# Exploring an antibody interface on a DUF736 protein

The binder, an antibody Fv, covers a patch of strands and adjoining loops on a DUF736 domain-containing protein from Pseudomonadota. This surface mixes small and aromatic side chains with charges of both signs.

Target: MAQIGQFTRTATGYSGQLRSFGLDEQLVIIPAEPSDAKNAPDYRVYLDSEDGPEVGPAWKDASEHAGEFLSLKLDGPIFPFPIRARLFQSGDDPSSWGLHWKRPRKREDQE

Starting binder: VH: EVQLQQSGGELAKPGASVKMSCKSSGYNFTLHSMHWAKQAAGAGLEWIGYIYADTGTTAYNAAFKGKATLAADKSSSTAYMAAAALTSEDSAVYYCARLHIRYQSYWGQGTTLTVSS VL: DVLMTQAPLTLPVSLGDQASISCRSSQALSYSNGSTSLEWYLQKPGQSPALLIYKASNRASGVPDRFSGSGSGTDFTLKISRVEAEDLGVYYCFQLFHNLGTFGGGTKLEIK

In silico complex, binder last:
């Protein structure tokens, strides 16, 4: 997976840049309000600041090989296509997080 | 509804240690940072630091490095603050708070620490 | 670290007066998009602090419109257009810019 952004875990969530696909955008990732809905997001992603437009949901996720990460779905007028990405801790620093692009499967291209 | 319930008041002797708790409910504890603040009698609020329970990430006011230690237990949704080598200057009310989000901030009721001279 | 300086330290007022409290930061508190990371809290006697204003000018839920915040950069002001008895207490400005928090020294709003 290609790295498309760099984020920092802050007191209020994650904050960082998306620099790929012709984009150079500040994003903030803020905890979502509690919800009983099935598959409710854990986080919401905003442009520029928490007052900016919402550009997608995020969830806490895990795999045996990668450990814990966030799964992001980014979409909105500024995006050339819906972006699926994963946010992983970078190295030993628990505050440093890399955003990695997940290339769409060929099945997704048919929809 | 978000609630932060702090542990009861503490009486300690100089040189002792204390560990106080802040139990949260009404939100997902692991997604938010928990902040701590000190308020000595007749004084203003001092920010101590925060902990992000999910990763154990902390940040501290330089004045409290080596004095305060923040911890969290994800399974019980409880944050802790420990203080060591207590002096009378550590006598204060200590608050936990979920701060600085786009909806609201929430504060515990405070824990009073009295260090006898 | 960011220093937060409030003035005045004590503000005696009569009920119905306008009150004005200032807060100055040692560094600018603006994000690149121009939004400002500055909050105001009120601590009433015997209570925990409660949020009044976030982002320098936005009232928190349930805060009366007689409270208004303004300012940008390093200079911020909280105004109360008509002071009521429930407004008495200590006001704090607060910043969490760059992931390290700082309260101002506080301004006690009191009668006379």
């Amino acid at each position: 997976m290609a790295q498309i952004g760099q984020f920092t875990r802050t007191a209020t969530g994650y904050s960082g840049q998306l620099r790929s696909f012709g984009l150079d955008e500040q994003l903030v990732i803020i905890p979502a309000e509690p919800s009983d809905a099935k598959n409710a997001p854990d986080y919401r992603v905003y442009l520029d600041s928490e007052d900016g437009p919402e550009v997608g949901p995020a969830w806490k996720d895990a795999s045996e090989h990668a450990g814990e990460f966030l799964s992001l779905k980014l979409d909105g007028p500024i995006f050339p296509f819906p972006i699926r990405a994963r946010l992983f801790q970078s190295g030993d620093d628990p505050s440093s997080w890399g955003l990695h692009w997940k290339r769409p499967r060929k099945r997704e291209d048919q929809e | 509804e978000v609630q932060l319930q702090q542990s009861g008041g503490e009486l300690a002797k100089p040189g002792a240690s204390v560990k106080m708790s802040c139990k949260s409910s009404g939100y997902n504890f692991t997604l938010h940072s928990m902040h701590w603040a000190k308020q000595a009698a007749g004084a203003g609020l001092e920010w101590i630091g925060y902990i992000y329970a999910d990763t154990g990430t902390t940040a501290y006011n330089a004045a409290f490095k080596g004095k305060a230690t923040l911890a969290a237990d994800k399974s019980s949704s409880t944050a802790y603050m420990a203080a060591a080598a207590l002096t009378s200057e550590d006598s204060a009310v200590y608050y936990c708070a979920r701060l600085h989000i786009r909806y609201q901030s929430y504060w515990g009721q405070g824990t009073t620490l009295t260090v006898s001279s | 670290d960011v220093l937060m300086t409030q003035a005045p330290l004590t503000l005696p007022v009569s009920l119905g007066d306008q009150a004005s409290i200032s807060c100055r930061s040692s560094q600018a508190l603006s994000y690149s998009n121009g939004s400002t990371s500055l909050e105001w809290y009120l601590q009433k006697p015997g209570q925990s602090p409660a949020l009044l204003i976030y982002k320098a000018s936005n009232r928190a839920s349930g805060v009366p419109d007689r409270f208004s915040g303004s300012g940008s950069g390093t200079d911020f002001t909280l105004k109360i257009s008509r002071v009521e008895a429930e407004d008495l207490g200590v006001y704090y400005c607060f910043q969490l810019f760059h992931n390290l928090g700082t309260f101002g020294g506080g301004t006690k709003l009191e009668i006379k």

Numbering is sequential along each chain rather than by an antibody scheme. Binder residues are marked heavy or light, and all others belong to the target. Each trial is compared with the baseline, the best design so far. All structures and outcomes are computed predictions, plausible but untested by experiment.

## Trial 1

Problem: What do heavy G26A and S33M do together?

Solution: They are predicted to be very harmful. Heavy Gly26 only grazes target Pro34, while heavy Ser33 sits against Ala11 and hydrogen-bonds to its backbone. The variant has no reliable binding position. Methionine may crowd the loop, though neither mutation is tested alone.

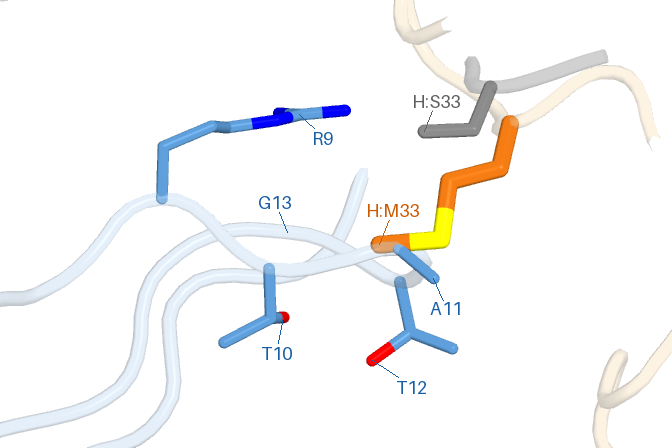
Heavy S33M is overlaid on the baseline pose beside target Arg9 to Gly13, with the old side chain gray, the new one orange and target residues blue. Here and below, any dashes link polar atoms that lie close in one sampled model; the discussion ignores those that don't recur across predictions.

## Trial 2

Problem: How does heavy Y50I fare?

Solution: It is predicted to be harmful. Heavy Tyr50, in CDR-H2, rests against target Ala11. With isoleucine the placement becomes uncertain, perhaps because a shorter, branched side chain cannot replace the ring's broad surface.

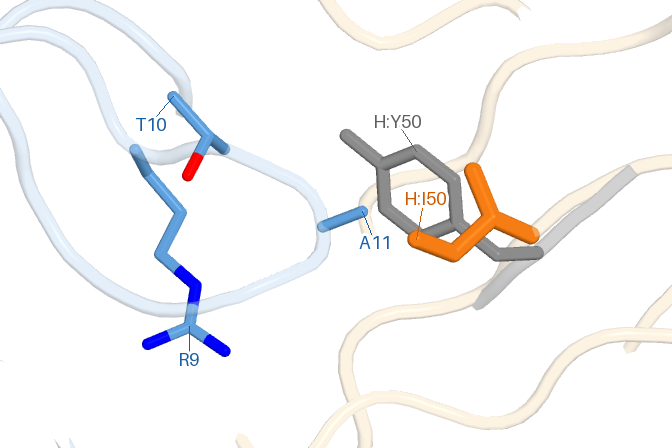
Heavy Y50I is overlaid on the baseline pose near target Arg9, Thr10 and Ala11.

## Trial 3

Problem: What follows from light S35Y and L96I?

Solution: The prediction is that they are harmful. Light Ser35 brushes target Ser49, and light Leu96 lies against Ala11. No dependable complex emerges, and either the added ring or the altered branching could be responsible.

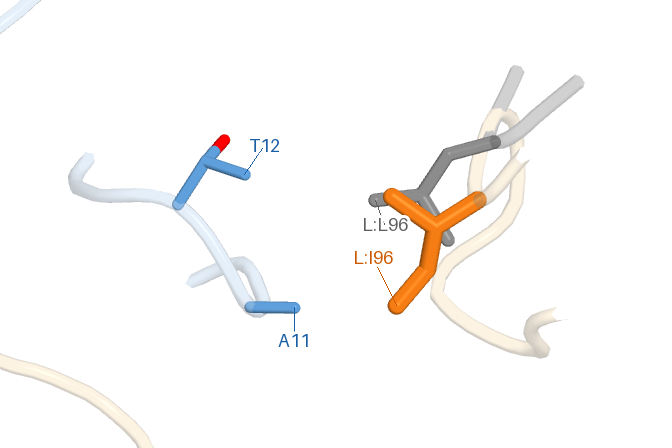
Light L96I appears with target Ala11 and Thr12.

## Trial 4

Problem: What happens with heavy L31F and light L96Y?

Solution: The pair is predicted to be strongly harmful. Heavy Leu31, in CDR-H1, nestles among target Pro31, Asp42, Tyr43 and Lys60, while light Leu96 meets Ala11. Aromatic rings may fit either site poorly, but the variant's contacts are unresolved.

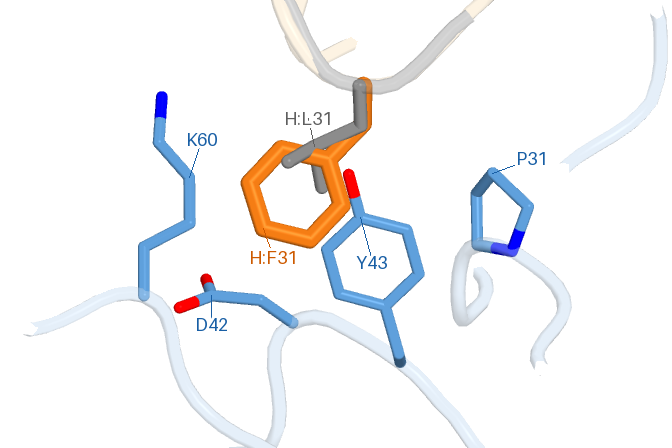
Heavy L31F is overlaid on the baseline pose among target Pro31, Asp42, Tyr43 and Lys60.

## Trial 5

Problem: What about heavy L31R with light N99I?

Solution: A very harmful effect is predicted, with no trustworthy placement. Arginine would bring positive charge near target Lys60. Isoleucine removes the polar side chain of light Asn99, which touches Thr10 and hydrogen-bonds to the Ala11 backbone. Either change could matter.

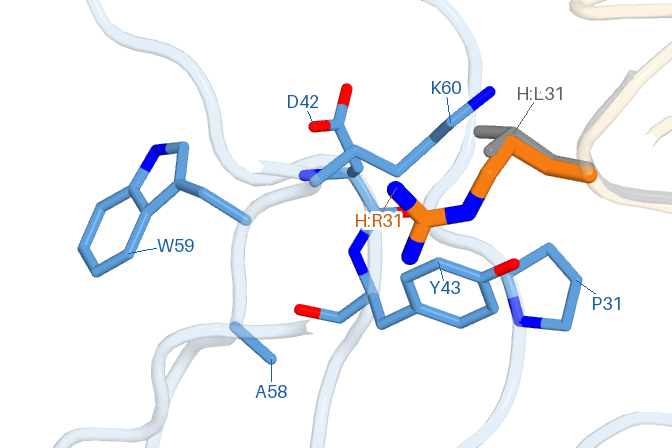
Heavy L31R is overlaid on the baseline pose near target Pro31, Asp42, Tyr43 and Lys60.

## Trial 6

Problem: How do heavy S33D and D54T affect the design?

Solution: They are predicted to be highly harmful. One puts a charge where heavy Ser33 meets the target Ala11 backbone, and the other removes heavy Asp54's salt bridge to Lys60. Both are plausible costs, though the new arrangement is uncertain.

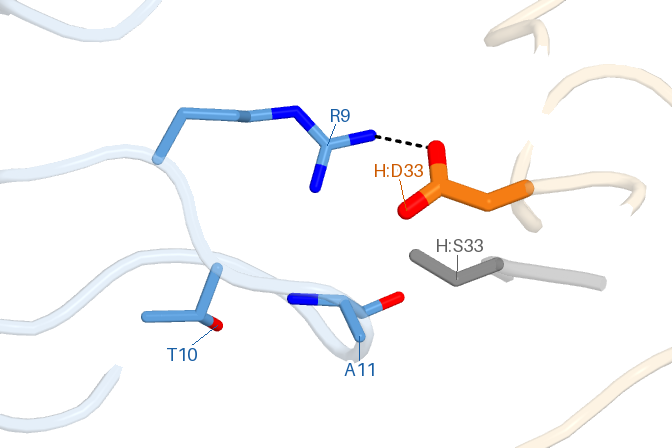
Heavy S33D is shown beside target Arg9, Thr10 and Ala11.

## Trial 7

Problem: What comes of heavy R102I plus light L96S?

Solution: This combination is predicted to be harmful, and its contacts cannot be reliably assigned. Heavy Arg102, in CDR-H3, hydrogen-bonds to target Tyr46 and the Glu50 backbone, which an isoleucine side chain cannot do. Serine also offers Ala11 less nonpolar surface than light Leu96.

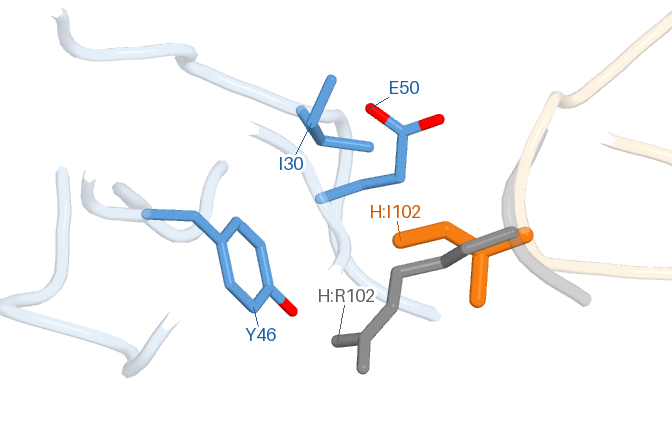
Heavy R102I appears with target Ile30, Tyr46 and Glu50.

## Trial 8

Problem: What does heavy L31D do alone?

Solution: It is predicted to be very harmful, leaving no convincing bound position. Aspartate replaces the hydrophobic surface against target Pro31 and Tyr43 with a charge near Asp42. Together with the phenylalanine and arginine variants, this suggests that leucine's shape and neutrality both suit the site.

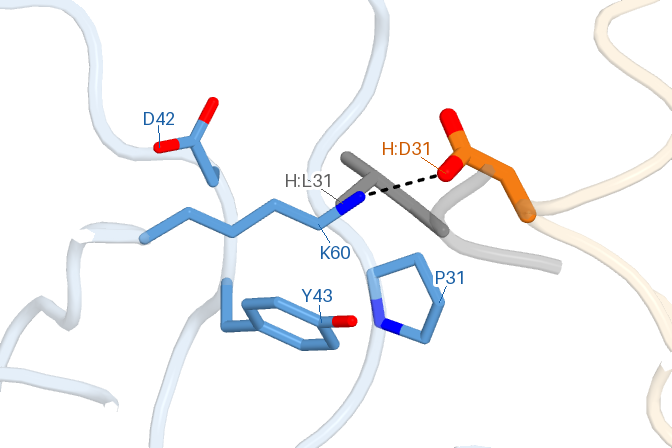
Heavy L31D is shown with target Pro31, Asp42, Tyr43 and Lys60.

## Trial 9

Problem: How do heavy S33L and Y52F fare?

Solution: They are predicted to be severely harmful. Phenylalanine lacks the hydroxyl of heavy Tyr52, which hydrogen-bonds to target Arg9, Tyr14 and Tyr43, and leucine adds bulk beside Ala11. The variant's placement is unreliable, and lost bonds or crowding could explain it.

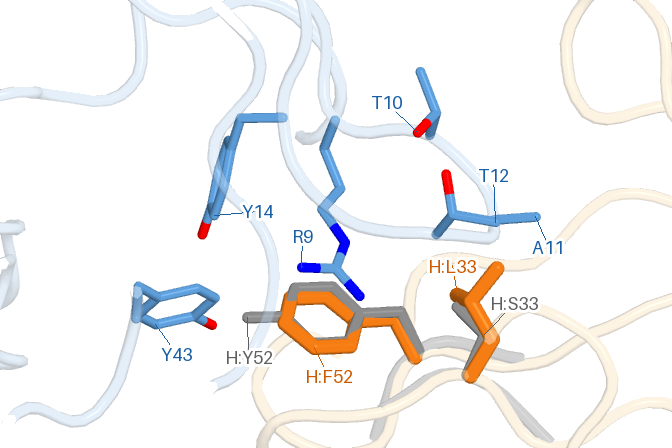
Heavy Y52F and S33L are overlaid on the baseline pose near target Arg9 to Thr12, Tyr14 and Tyr43.

## Trial 10

Problem: What is the effect of light N99D?

Solution: It is predicted to be very helpful, and this variant replaces the starting design as the baseline. Light Asp99, in CDR-L3, keeps the contact with target Thr10 and the hydrogen bond to the Ala11 backbone. It also presses against Ala11, a contact that light Leu96 loses. Negative charge near Arg9 may contribute, but these small contact changes do not explain so large a gain.

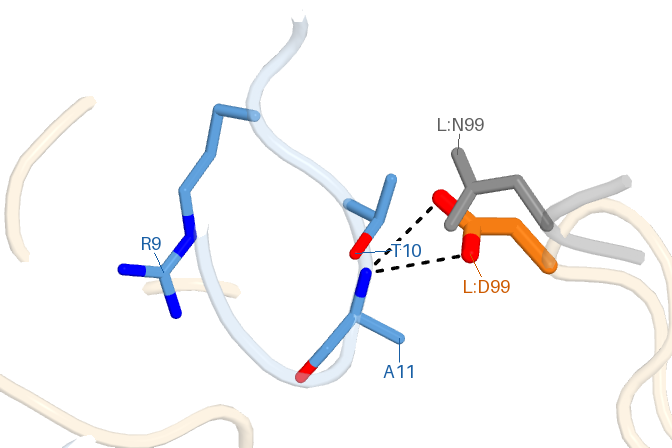
Light N99D appears beside target Arg9, Thr10 and Ala11.

## Trial 11

Problem: What happens with heavy D54E and light N33G?

Solution: Together they are predicted to be very harmful. Heavy Glu54 retains both the salt bridge to target Lys60 and the like-charge proximity to Glu68. Glycine gives up light Asn33's hydrogen bond to the Asp48 backbone. That loss, a looser loop or the longer acid could be responsible.

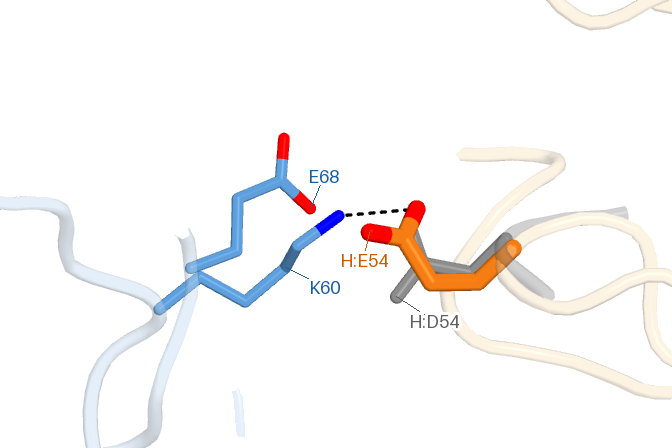
Heavy D54E is shown with target Lys60 and Glu68.

## Trial 12

Problem: What do heavy H32Y and I101P bring?

Solution: They are predicted to be helpful, and both join the baseline. Heavy Tyr32 stays against target Pro31 and adds a hydrogen bond to the backbone of target Ala32. Heavy Pro101 keeps the Thr12 and Glu50 contacts, adds Ile30 and may stiffen CDR-H3. Hydrogen bonds around Arg9 and Thr10 also rearrange. Neither mutation can be credited alone.

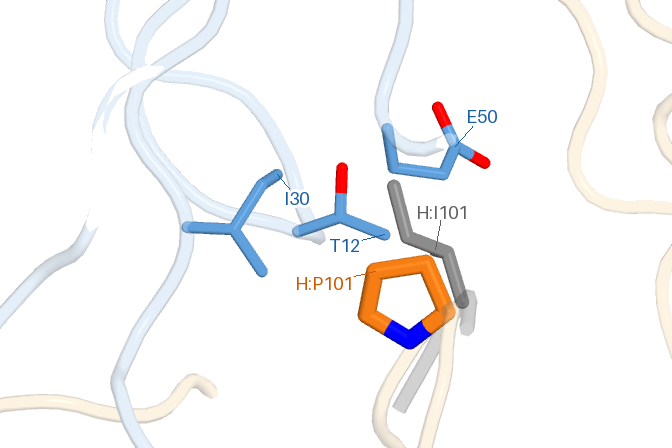
Heavy I101P appears with target Thr12, Ile30 and Glu50.

## Trial 13

Problem: How does heavy Q104K fare?

Solution: It is predicted to be harmless but brings no clear gain, so the baseline stays. Neither side chain makes lasting contact with the target, which probably explains why the added charge matters little.

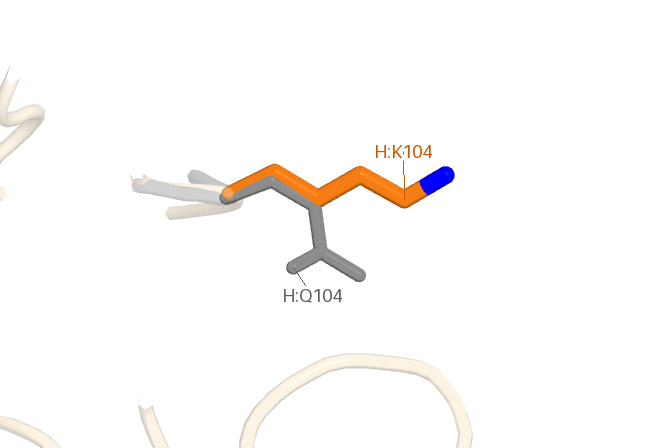
Heavy Q104K is shown with no target residue close enough to draw.

## Trial 14

Problem: What follows from heavy S33A and H100G?

Solution: A very helpful effect is predicted, and both are carried forward. Alanine gives up serine's hydrogen bond and only skims target Ala11. Glycine loses histidine's contact with Ile30 and its bond to the Pro31 backbone, and neighbouring CDR-H3 residues shed some contacts too. Meanwhile heavy Tyr50, Thr55 and Thr57 gain contacts with target Thr10, Trp97 and Arg9, respectively. The smaller side chains may together let CDR-H2 settle closer.

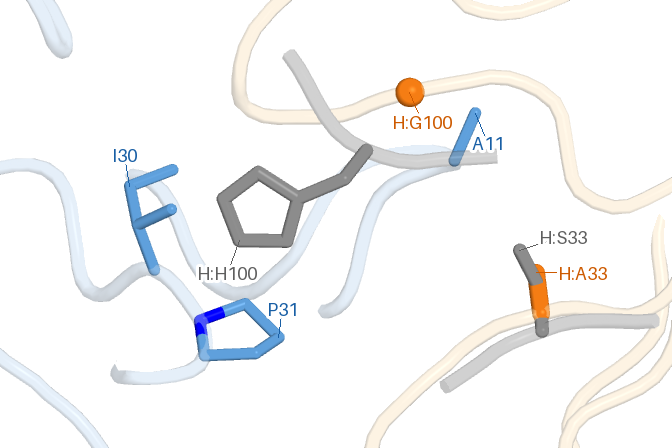
Heavy H100G and S33A appear with target Ala11, Ile30 and Pro31.

## Trial 15

Problem: What does heavy Y32I do?

Solution: It is predicted to be strongly harmful. Isoleucine still meets target Pro31 and adds Thr12, but heavy Leu31 loses Pro31, and heavy Tyr50 loses its Thr10 contact and its bond to the Ala11 backbone. Although other contacts appear, the ring may be needed to position its neighbours.

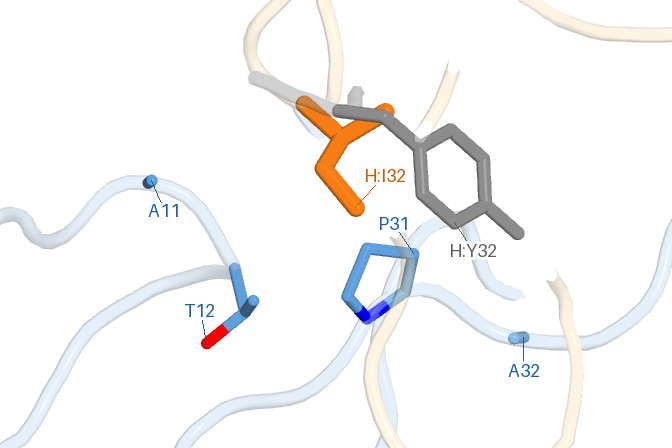
Heavy Y32I is shown with target Ala11, Thr12, Pro31 and Ala32.

## Trial 16

Problem: What comes of heavy A33V and R102F?

Solution: They are predicted to be very harmful, with no reliable complex. Valine adds bulk beside target Ala11. Phenylalanine cannot reproduce heavy Arg102's side-chain hydrogen bonds to Tyr46 and the Pro31 backbone. The two effects cannot be separated.

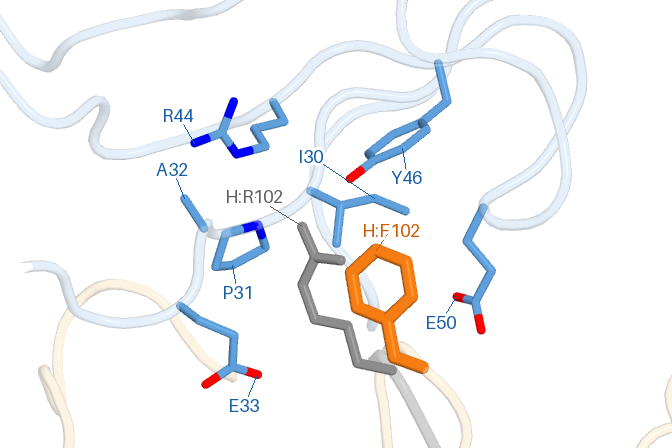
Heavy R102F appears with target Ile30, Pro31, Glu33, Tyr46 and Glu50.

## What the target wants

The best design comes from trial 14 and is predicted to be far better than the start. It carries heavy H32Y, S33A, H100G and I101P, plus light N99D.

Final binder: VH: EVQLQQSGGELAKPGASVKMSCKSSGYNFTLYAMHWAKQAAGAGLEWIGYIYADTGTTAYNAAFKGKATLAADKSSSTAYMAAAALTSEDSAVYYCARLGPRYQSYWGQGTTLTVSS VL: DVLMTQAPLTLPVSLGDQASISCRSSQALSYSNGSTSLEWYLQKPGQSPALLIYKASNRASGVPDRFSGSGSGTDFTLKISRVEAEDLGVYYCFQLFHDLGTFGGGTKLEIK

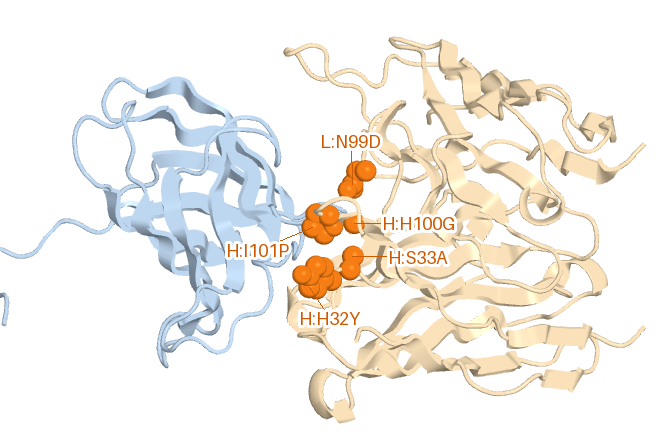
The final complex shows the target in pale blue, the binder in pale orange and the mutated side chains as orange spheres.

The predictions favor surrounding target Arg9 to Gly13 with hydrogen-bonding side chains: heavy Tyr50, heavy Tyr52 and light Asp99. Around target Pro31, they favor leucine at heavy 31, tyrosine at heavy 32, and the proline and arginine at heavy 101 and 102. Small residues at heavy 33 and 100 are favored as a pair.

Complementary charges complete the modelled interface. Heavy Asp54 pairs with target Arg9 and Lys60, heavy Lys74 with Glu68, and light Lys55 with Asp51.

The predictions most directly discourage aspartate at heavy 31 and isoleucine at heavy 32 or 50. Less certainly, since the evidence comes from paired mutations, they discourage bulk or charge at heavy 33 and removing the hydrogen-bonding groups at heavy 52 and 102.